Interviewer: The target is a DUF2533 domain-containing protein from Bacillales: MRILPTVYKAKSEIARLEKYVFLAESYGEQTLEKQIIKHYAYIGSISKTVAHLNEKRANEGLAPIELSYAKEVIQSKPADALHRMVRTRYRQKMRHLQY

The starting antibody Fv, numbered sequentially along each chain, is: VH: EVHLQQSGPELVKPGASVKMSCKTSGYTFTKYTMHWMKQSHGKSLEWIGGILPSASLTTYNQKFKVRATLTVGRSSSTAYMDLRSLTSEDSAVYYCVRIASSLYVIEDVWGAGTTVTVSS VL: DIVLTQSPGSLTVSLGQRATISCRASESLLFYGINYLHWYQQKPGQSPKLLIYRGSNLEFGIPARFNGSGSGTDFALTINPVEADDVATYFCQQTTNSPWTFGGGTKLEIK

The predicted pose of the binder on its target:
Amino acid sequence: MRILPTVYKAKSEIARLEKYVFLAESYGEQTLEKQIIKHYAYIGSISKTVAHLNEKRANEGLAPIELSYAKEVIQSKPADALHRMVRTRYRQKMRHLQY
Amino acid sequence: EVHLQQSGPELVKPGASVKMSCKTSGYTFTKYTMHWMKQSHGKSLEWIGGILPSASLTTYNQKFKVRATLTVGRSSSTAYMDLRSLTSEDSAVYYCVRIASSLYVIEDVWGAGTTVTVSS
Amino acid sequence: DIVLTQSPGSLTVSLGQRATISCRASESLLFYGINYLHWYQQKPGQSPKLLIYRGSNLEFGIPARFNGSGSGTDFALTINPVEADDVATYFCQQTTNSPWTFGGGTKLEIK
């Protein structure tokens, strides 16, 4: 953040980030979709998230996932609150990187 | 001084529900998460779930999600757990735990526990 | 679910000796540079008390004779020297992945 917000806006941002941290730190990875969501929350780059997961999958003898699939998962109808939050971030990032 | 006062022991029949409380003092109730743990006699601990009181945002161990509900009363600085459809396997001590976590440190405060006995 | 296996189940030591308790995880607990493995002490009739967090960090107010070590899947709690006040059951806990899980416990007794 380049510009220091007003105090009330800062308090609102803190509250939103507390929700985000609570959700991420208590998120399960039982499915591939949840793994994509959680690791994207921690890494912030979908391509780096896919690279990270594919290293882990190779060590476990699993087929790699494609970048297009991970993008599809992130953009799909949110299954939960963390999914919604990371989808919003992804959409904001895609607008910034437009075309 | 942070203090967590848990409600008294419960003796109930199979199929009943209990709602236990965890009244807090000595800190700003909405600043930190509250978690619930189960300990059966002579056994280890199980995490039931947690709640962020400022938003009433919950997460659950899926093992408990069908039968457990975590809530808060913000004005009374009290966390609650409602546990339904009890069986003898639910006989345990249930703890509330306030967790303060930062990048550098973790600090927790445990209640003394609420003993639930499910008898036929 | 990540399974934590503690060994031994019980341990008897003499005062002044070293006690070592092992916790082995079914999956790595190292998550983005941090081991989310914690150690608790539970004395008879009391609630658990946090001793060590994130592998090796000593909780405020806990004596330096408690030491956490290890990384990934293999962790240890070392108590040296063991004192009479250390009679308790010790649990490891992981918070790397939901649901958060605990080891089965290790009961420490004094000869």

Designer: All structures and binding outcomes here are computed predictions, not measurements.

Interviewer: Is light-chain Y32M+P99L expected to increase affinity?

Designer: No, a large decrease is expected. Y32 hydrogen-bonds to target H39 and rests against H39, Y42 and I43, while P99 only grazes target Q30. The candidate has no reliable placement on the target. Losing the tyrosine's ring and hydroxyl could matter, as could losing proline's rigidity.

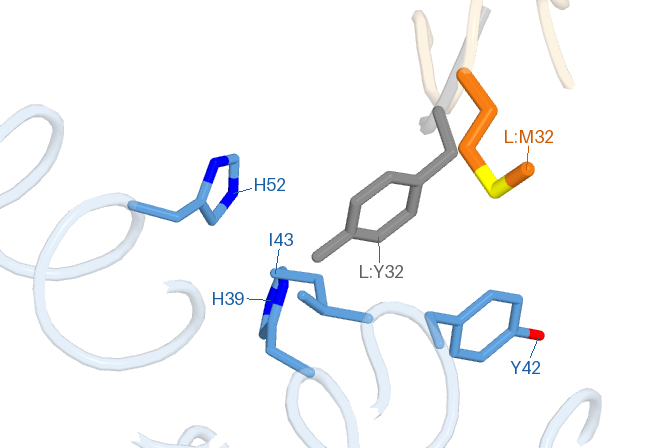
Light-chain Y32M overlaid on the earlier pose near target H39, Y42, I43 and H52, with the old side chain gray, the new orange and target residues blue. Throughout, dashed lines are the polar contacts of just the one model drawn; only those that persist from model to model count as bonds in the text.

Interviewer: Is heavy-chain S101R likely to strengthen binding?

Designer: No, it probably weakens it greatly. Neither serine nor arginine makes a lasting target contact from this CDR-H3 position, so the contacts don't explain the drop.

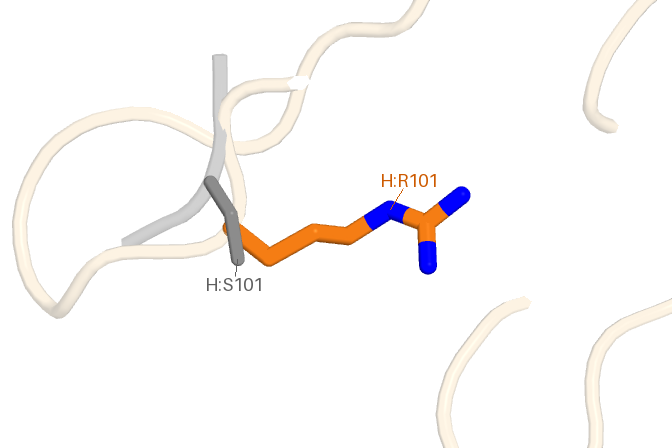
Heavy-chain S101R, with no target residue close enough to draw.

Interviewer: How does binding shift, if at all, with heavy-chain L57A?

Designer: It shifts upward in the prediction. In CDR-H2, leucine lies against target K19, F22 and L23, and alanine keeps only the first two. A smaller side chain may let the loop settle more comfortably against that helix. This candidate becomes the running best.

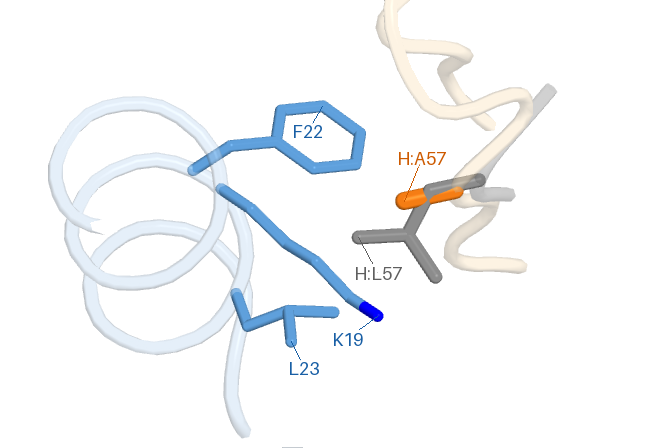
Heavy-chain L57A beside target K19, F22 and L23.

Interviewer: Would you expect light-chain T96F to destabilise the complex?

Designer: Yes, it is likely much destabilised. This CDR-L3 position keeps its backbone hydrogen bond to target K38, and the ring reaches target Y42. Other contacts appear, including a salt bridge from light-chain E27 to target K56. But light-chain Y32 loses its hydrogen bond to target H39, light-chain F31 leaves target K38, and heavy-chain A57 leaves target K19. The added bulk seems to displace its neighbours.

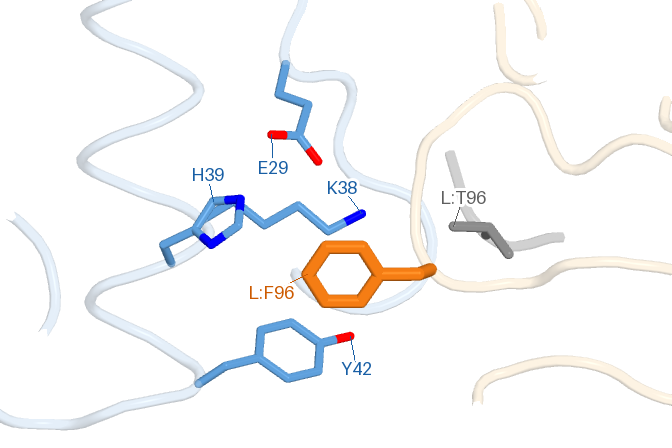
Light-chain T96F among target E29, K38, H39 and Y42.

Interviewer: Should I prioritize heavy-chain L52I?

Designer: No, predicted binding falls sharply. In CDR-H2, leucine touches target E18, K19 and F22, whereas isoleucine misses E18. Heavy-chain H35 gains contact with target F22, but heavy-chain A57 loses it. Branching closer to the backbone may fit this helix poorly.

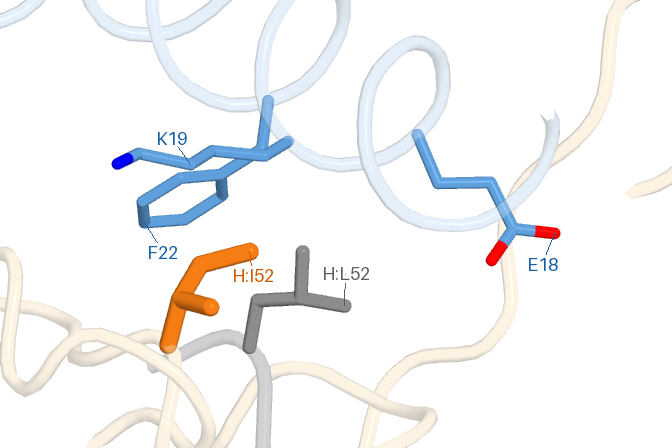
Heavy-chain L52I beside target E18, K19 and F22.

Interviewer: Is light-chain P99Y expected to raise affinity?

Designer: No, a steep decrease is expected, and the model finds no dependable binding arrangement. Since proline only brushes target Q30, its value may lie in shaping CDR-L3.

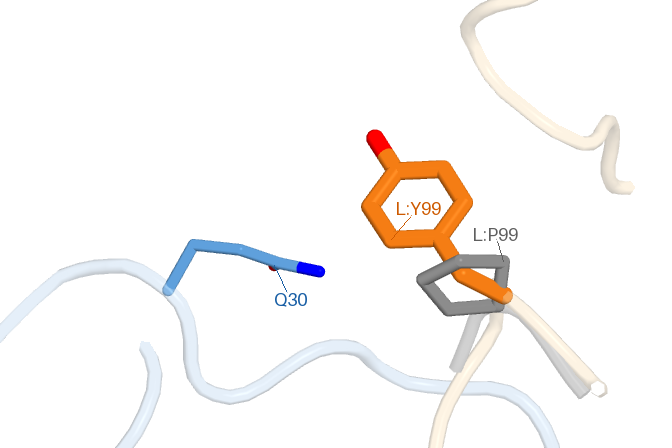
Light-chain P99Y near target Q30.

Interviewer: Is heavy-chain L52I + light-chain Y32N likely to strengthen binding?

Designer: No, it probably weakens it greatly, leaving the docking uncertain. The pair replaces the leucine against target E18, K19 and F22 and the tyrosine against target H39, Y42 and I43. L52I is already unfavourable alone, so asparagine's share is unclear.

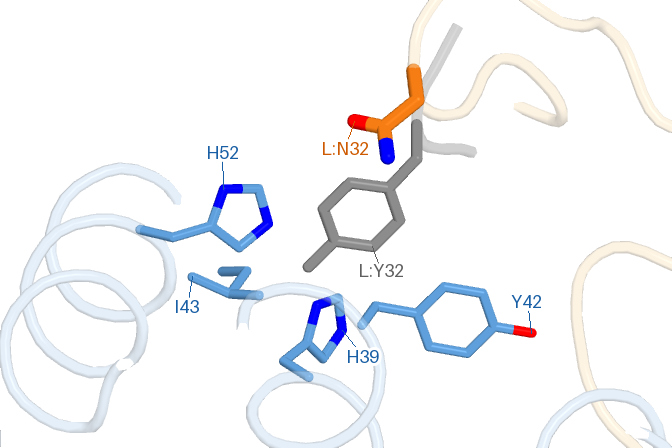
Light-chain Y32N overlaid on the earlier pose near target H39, Y42, I43 and H52.

Interviewer: How does binding shift with heavy-chain S101R + light-chain W100F?

Designer: It is predicted to shift upward. The arginine still has no stable target contact. Phenylalanine, in CDR-L3, rests against target S26 as tryptophan does, and light-chain N97 gains a hydrogen bond to target E29. The smaller ring may suit the loop, but W100F is never tried alone, so the credit belongs to the pair. Both substitutions join the running best.

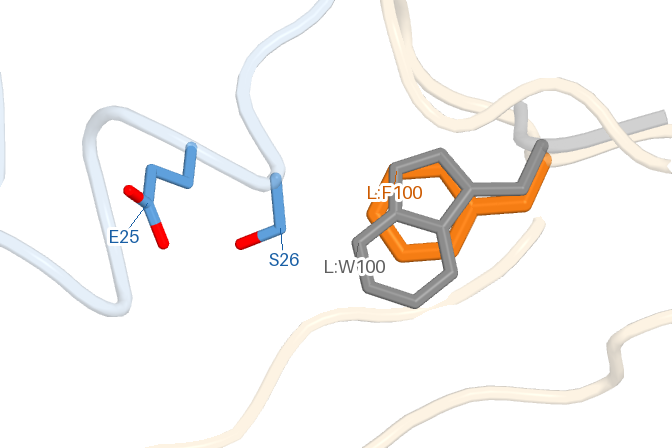
Light-chain W100F beside target E25 and S26.

Interviewer: Would heavy-chain L52Y destabilise the complex?

Designer: Yes, that is likely. Tyrosine keeps leucine's contacts with target E18, K19 and F22 and adds a hydrogen bond to E18, while heavy-chain T59 gains one to target S26. Those gains don't explain the decline. Taken with isoleucine, it suggests that leucine's particular shape matters.

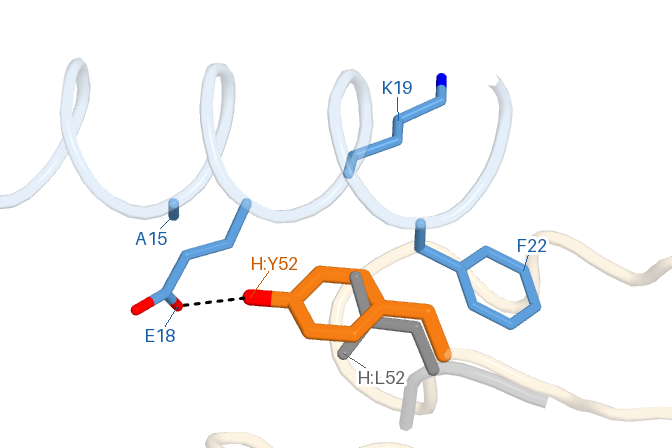
Heavy-chain L52Y beside target A15, E18, K19 and F22.

Interviewer: Should I prioritize light-chain F100D?

Designer: No, predicted binding drops a long way. Aspartate gives up the ring's contact with target S26. Along the same loop, T96 and N97 lose their hydrogen bonds to target K38 and E29, and S98 parts from target Y27. A short, negative side chain probably leaves a gap and may be repelled by target E25.

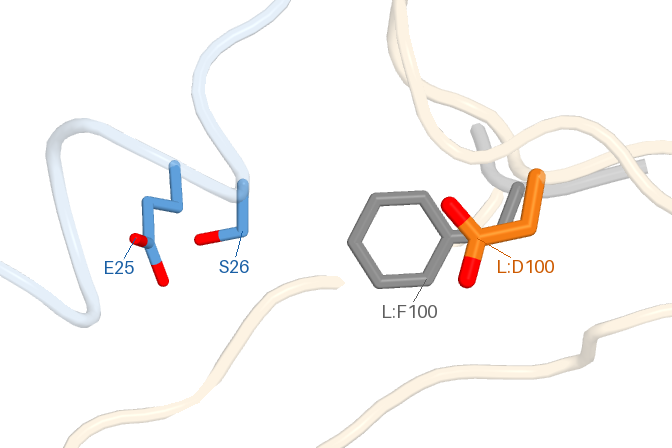
Light-chain F100D near target E25 and S26.

Interviewer: Is heavy-chain G50P expected to increase affinity?

Designer: No, a decrease is expected. This CDR-H2 glycine scarcely reaches target F22, while proline presses against it. Heavy-chain T59 gains a hydrogen bond to target S26 but loses F22, heavy-chain A57 loses target K19, and light-chain T96 loses its bond to target K38. Proline may take up room that F22 needs.

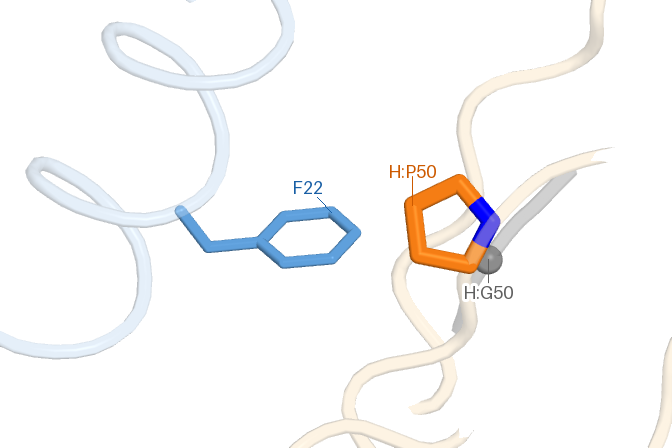
Heavy-chain G50P beside target F22.

Interviewer: Is heavy-chain G50L likely to strengthen binding?

Designer: No, it probably weakens it severely, and no convincing complex emerges. Leucine adds still more bulk where glycine leaves space beside target F22, which fits the idea of crowding.

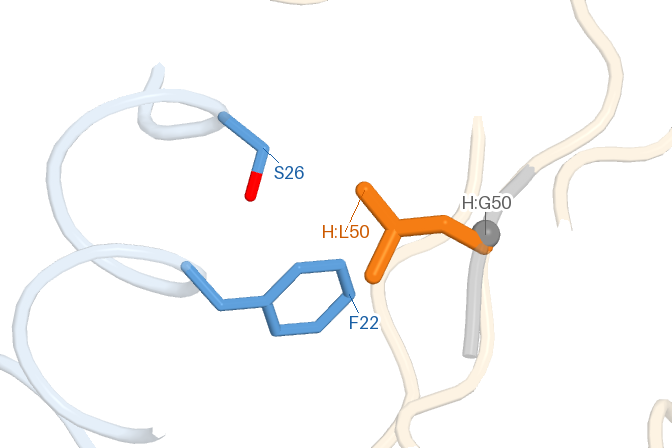
Heavy-chain G50L overlaid on the earlier pose near target F22 and S26.

Interviewer: How does binding shift with heavy-chain A57S?

Designer: It shifts downward in the model. Serine keeps alanine's contacts with target K19 and F22, but heavy-chain A55 loses K19. A hydroxyl may be unwelcome against an aromatic ring and lysine's hydrocarbon stem. With the leucine result, this suggests a preference for something both small and nonpolar.

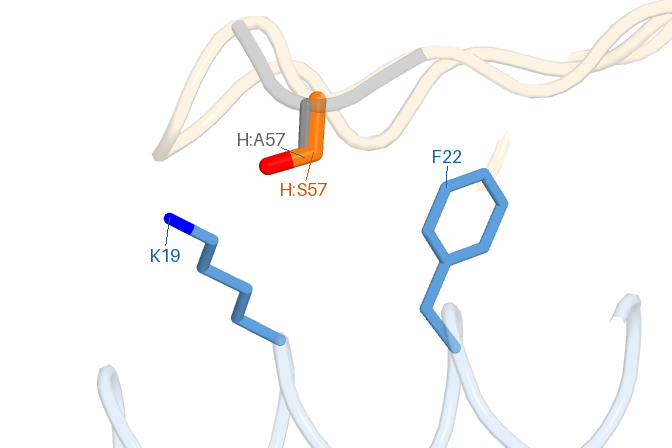
Heavy-chain A57S beside target K19 and F22.

Interviewer: Would light-chain S98G destabilise the complex?

Designer: No, it is likely stabilised. Serine hydrogen-bonds to the backbone of target S26 and touches S26 and Y27. Glycine bonds to both, backbone to backbone, and keeps the backbone bond to target Q30. Heavy-chain T59 and light-chain D1 gain hydrogen bonds to target S26 and Q30 respectively, and light-chain F100 reaches target E25. Removing the side chain may let CDR-L3 draw closer. This is now the running best.

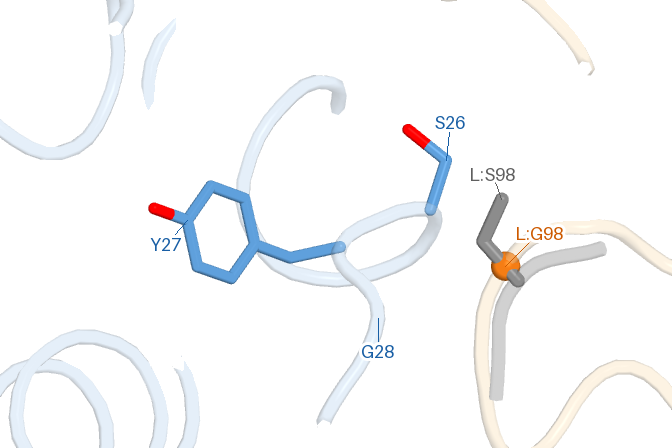
Light-chain S98G beside target S26, Y27 and G28.

Interviewer: Should I prioritize heavy-chain T33G + light-chain P99L?

Designer: No, predicted binding falls heavily, with no trustworthy placement. The pair removes a CDR-H1 threonine lying against target F22 and the proline skimming target Q30. Either could be responsible, though every candidate lacking that proline fares badly.

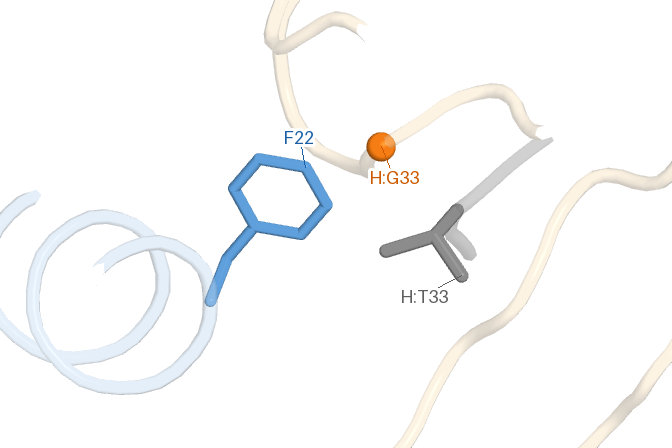
Heavy-chain T33G beside target F22.

Interviewer: Is heavy-chain G50S + light-chain F100M expected to increase affinity?

Designer: No, a large decrease is expected, and the model cannot settle on a complex. Serine may crowd target F22, and flexible methionine may be a poor substitute for the ring against target E25 and S26. Their effects can't be separated.

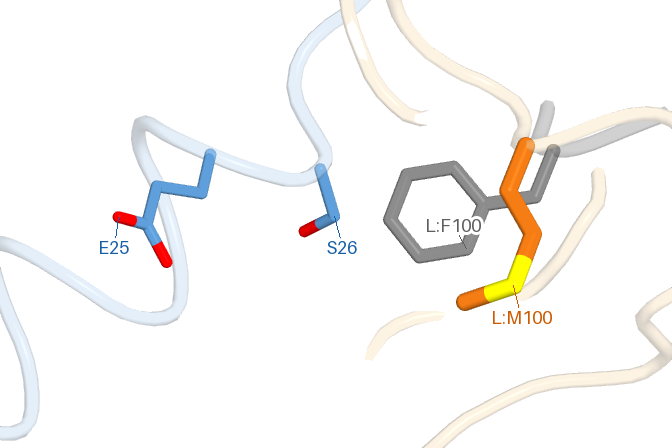
Light-chain F100M overlaid on the earlier pose near target E25 and S26.

Interviewer: Which design is best overall?

Designer: The one with heavy-chain L57A+S101R and light-chain S98G+W100F. It is predicted to bind far better than the start, with a confidently modelled interface.

Its sequence is: VH: EVHLQQSGPELVKPGASVKMSCKTSGYTFTKYTMHWMKQSHGKSLEWIGGILPSASATTYNQKFKVRATLTVGRSSSTAYMDLRSLTSEDSAVYYCVRIARSLYVIEDVWGAGTTVTVSS VL: DIVLTQSPGSLTVSLGQRATISCRASESLLFYGINYLHWYQQKPGQSPKLLIYRGSNLEFGIPARFNGSGSGTDFALTINPVEADDVATYFCQQTTNGPFTFGGGTKLEIK

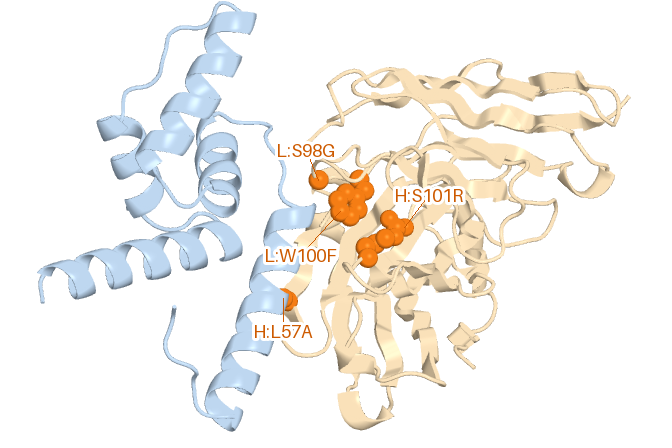
The final complex, with the target pale blue, the binder pale orange and side chains that differ from the start as orange spheres.

Interviewer: What does this target want from a binder?

Designer: Around target E18, K19 and F22, the predictions favor a snug, mostly nonpolar heavy-chain surface: leucine at 52, alanine at 57 and glycine at 50, supported by T33, A55 and T59.

Against target K38, H39, Y42 and I43, the favored design keeps the light-chain aromatics F31 and Y32, though F31 is never varied and Y32 only in pairs. Along target E25 to Q30, the predictions favor light-chain glycine at 98 for backbone hydrogen bonds, proline at 99 and an aromatic ring at 100, with N97 bonding to target E29 and K38. Phenylalanine at 100 is supported only together with heavy-chain R101.

They disfavor bulk at heavy-chain 50 or light-chain 96, isoleucine or tyrosine at heavy-chain 52, a hydroxyl at heavy-chain 57 and negative charge at light-chain 100. Added contacts are no benefit in themselves, and the predicted gains here all involve making an interface side chain smaller.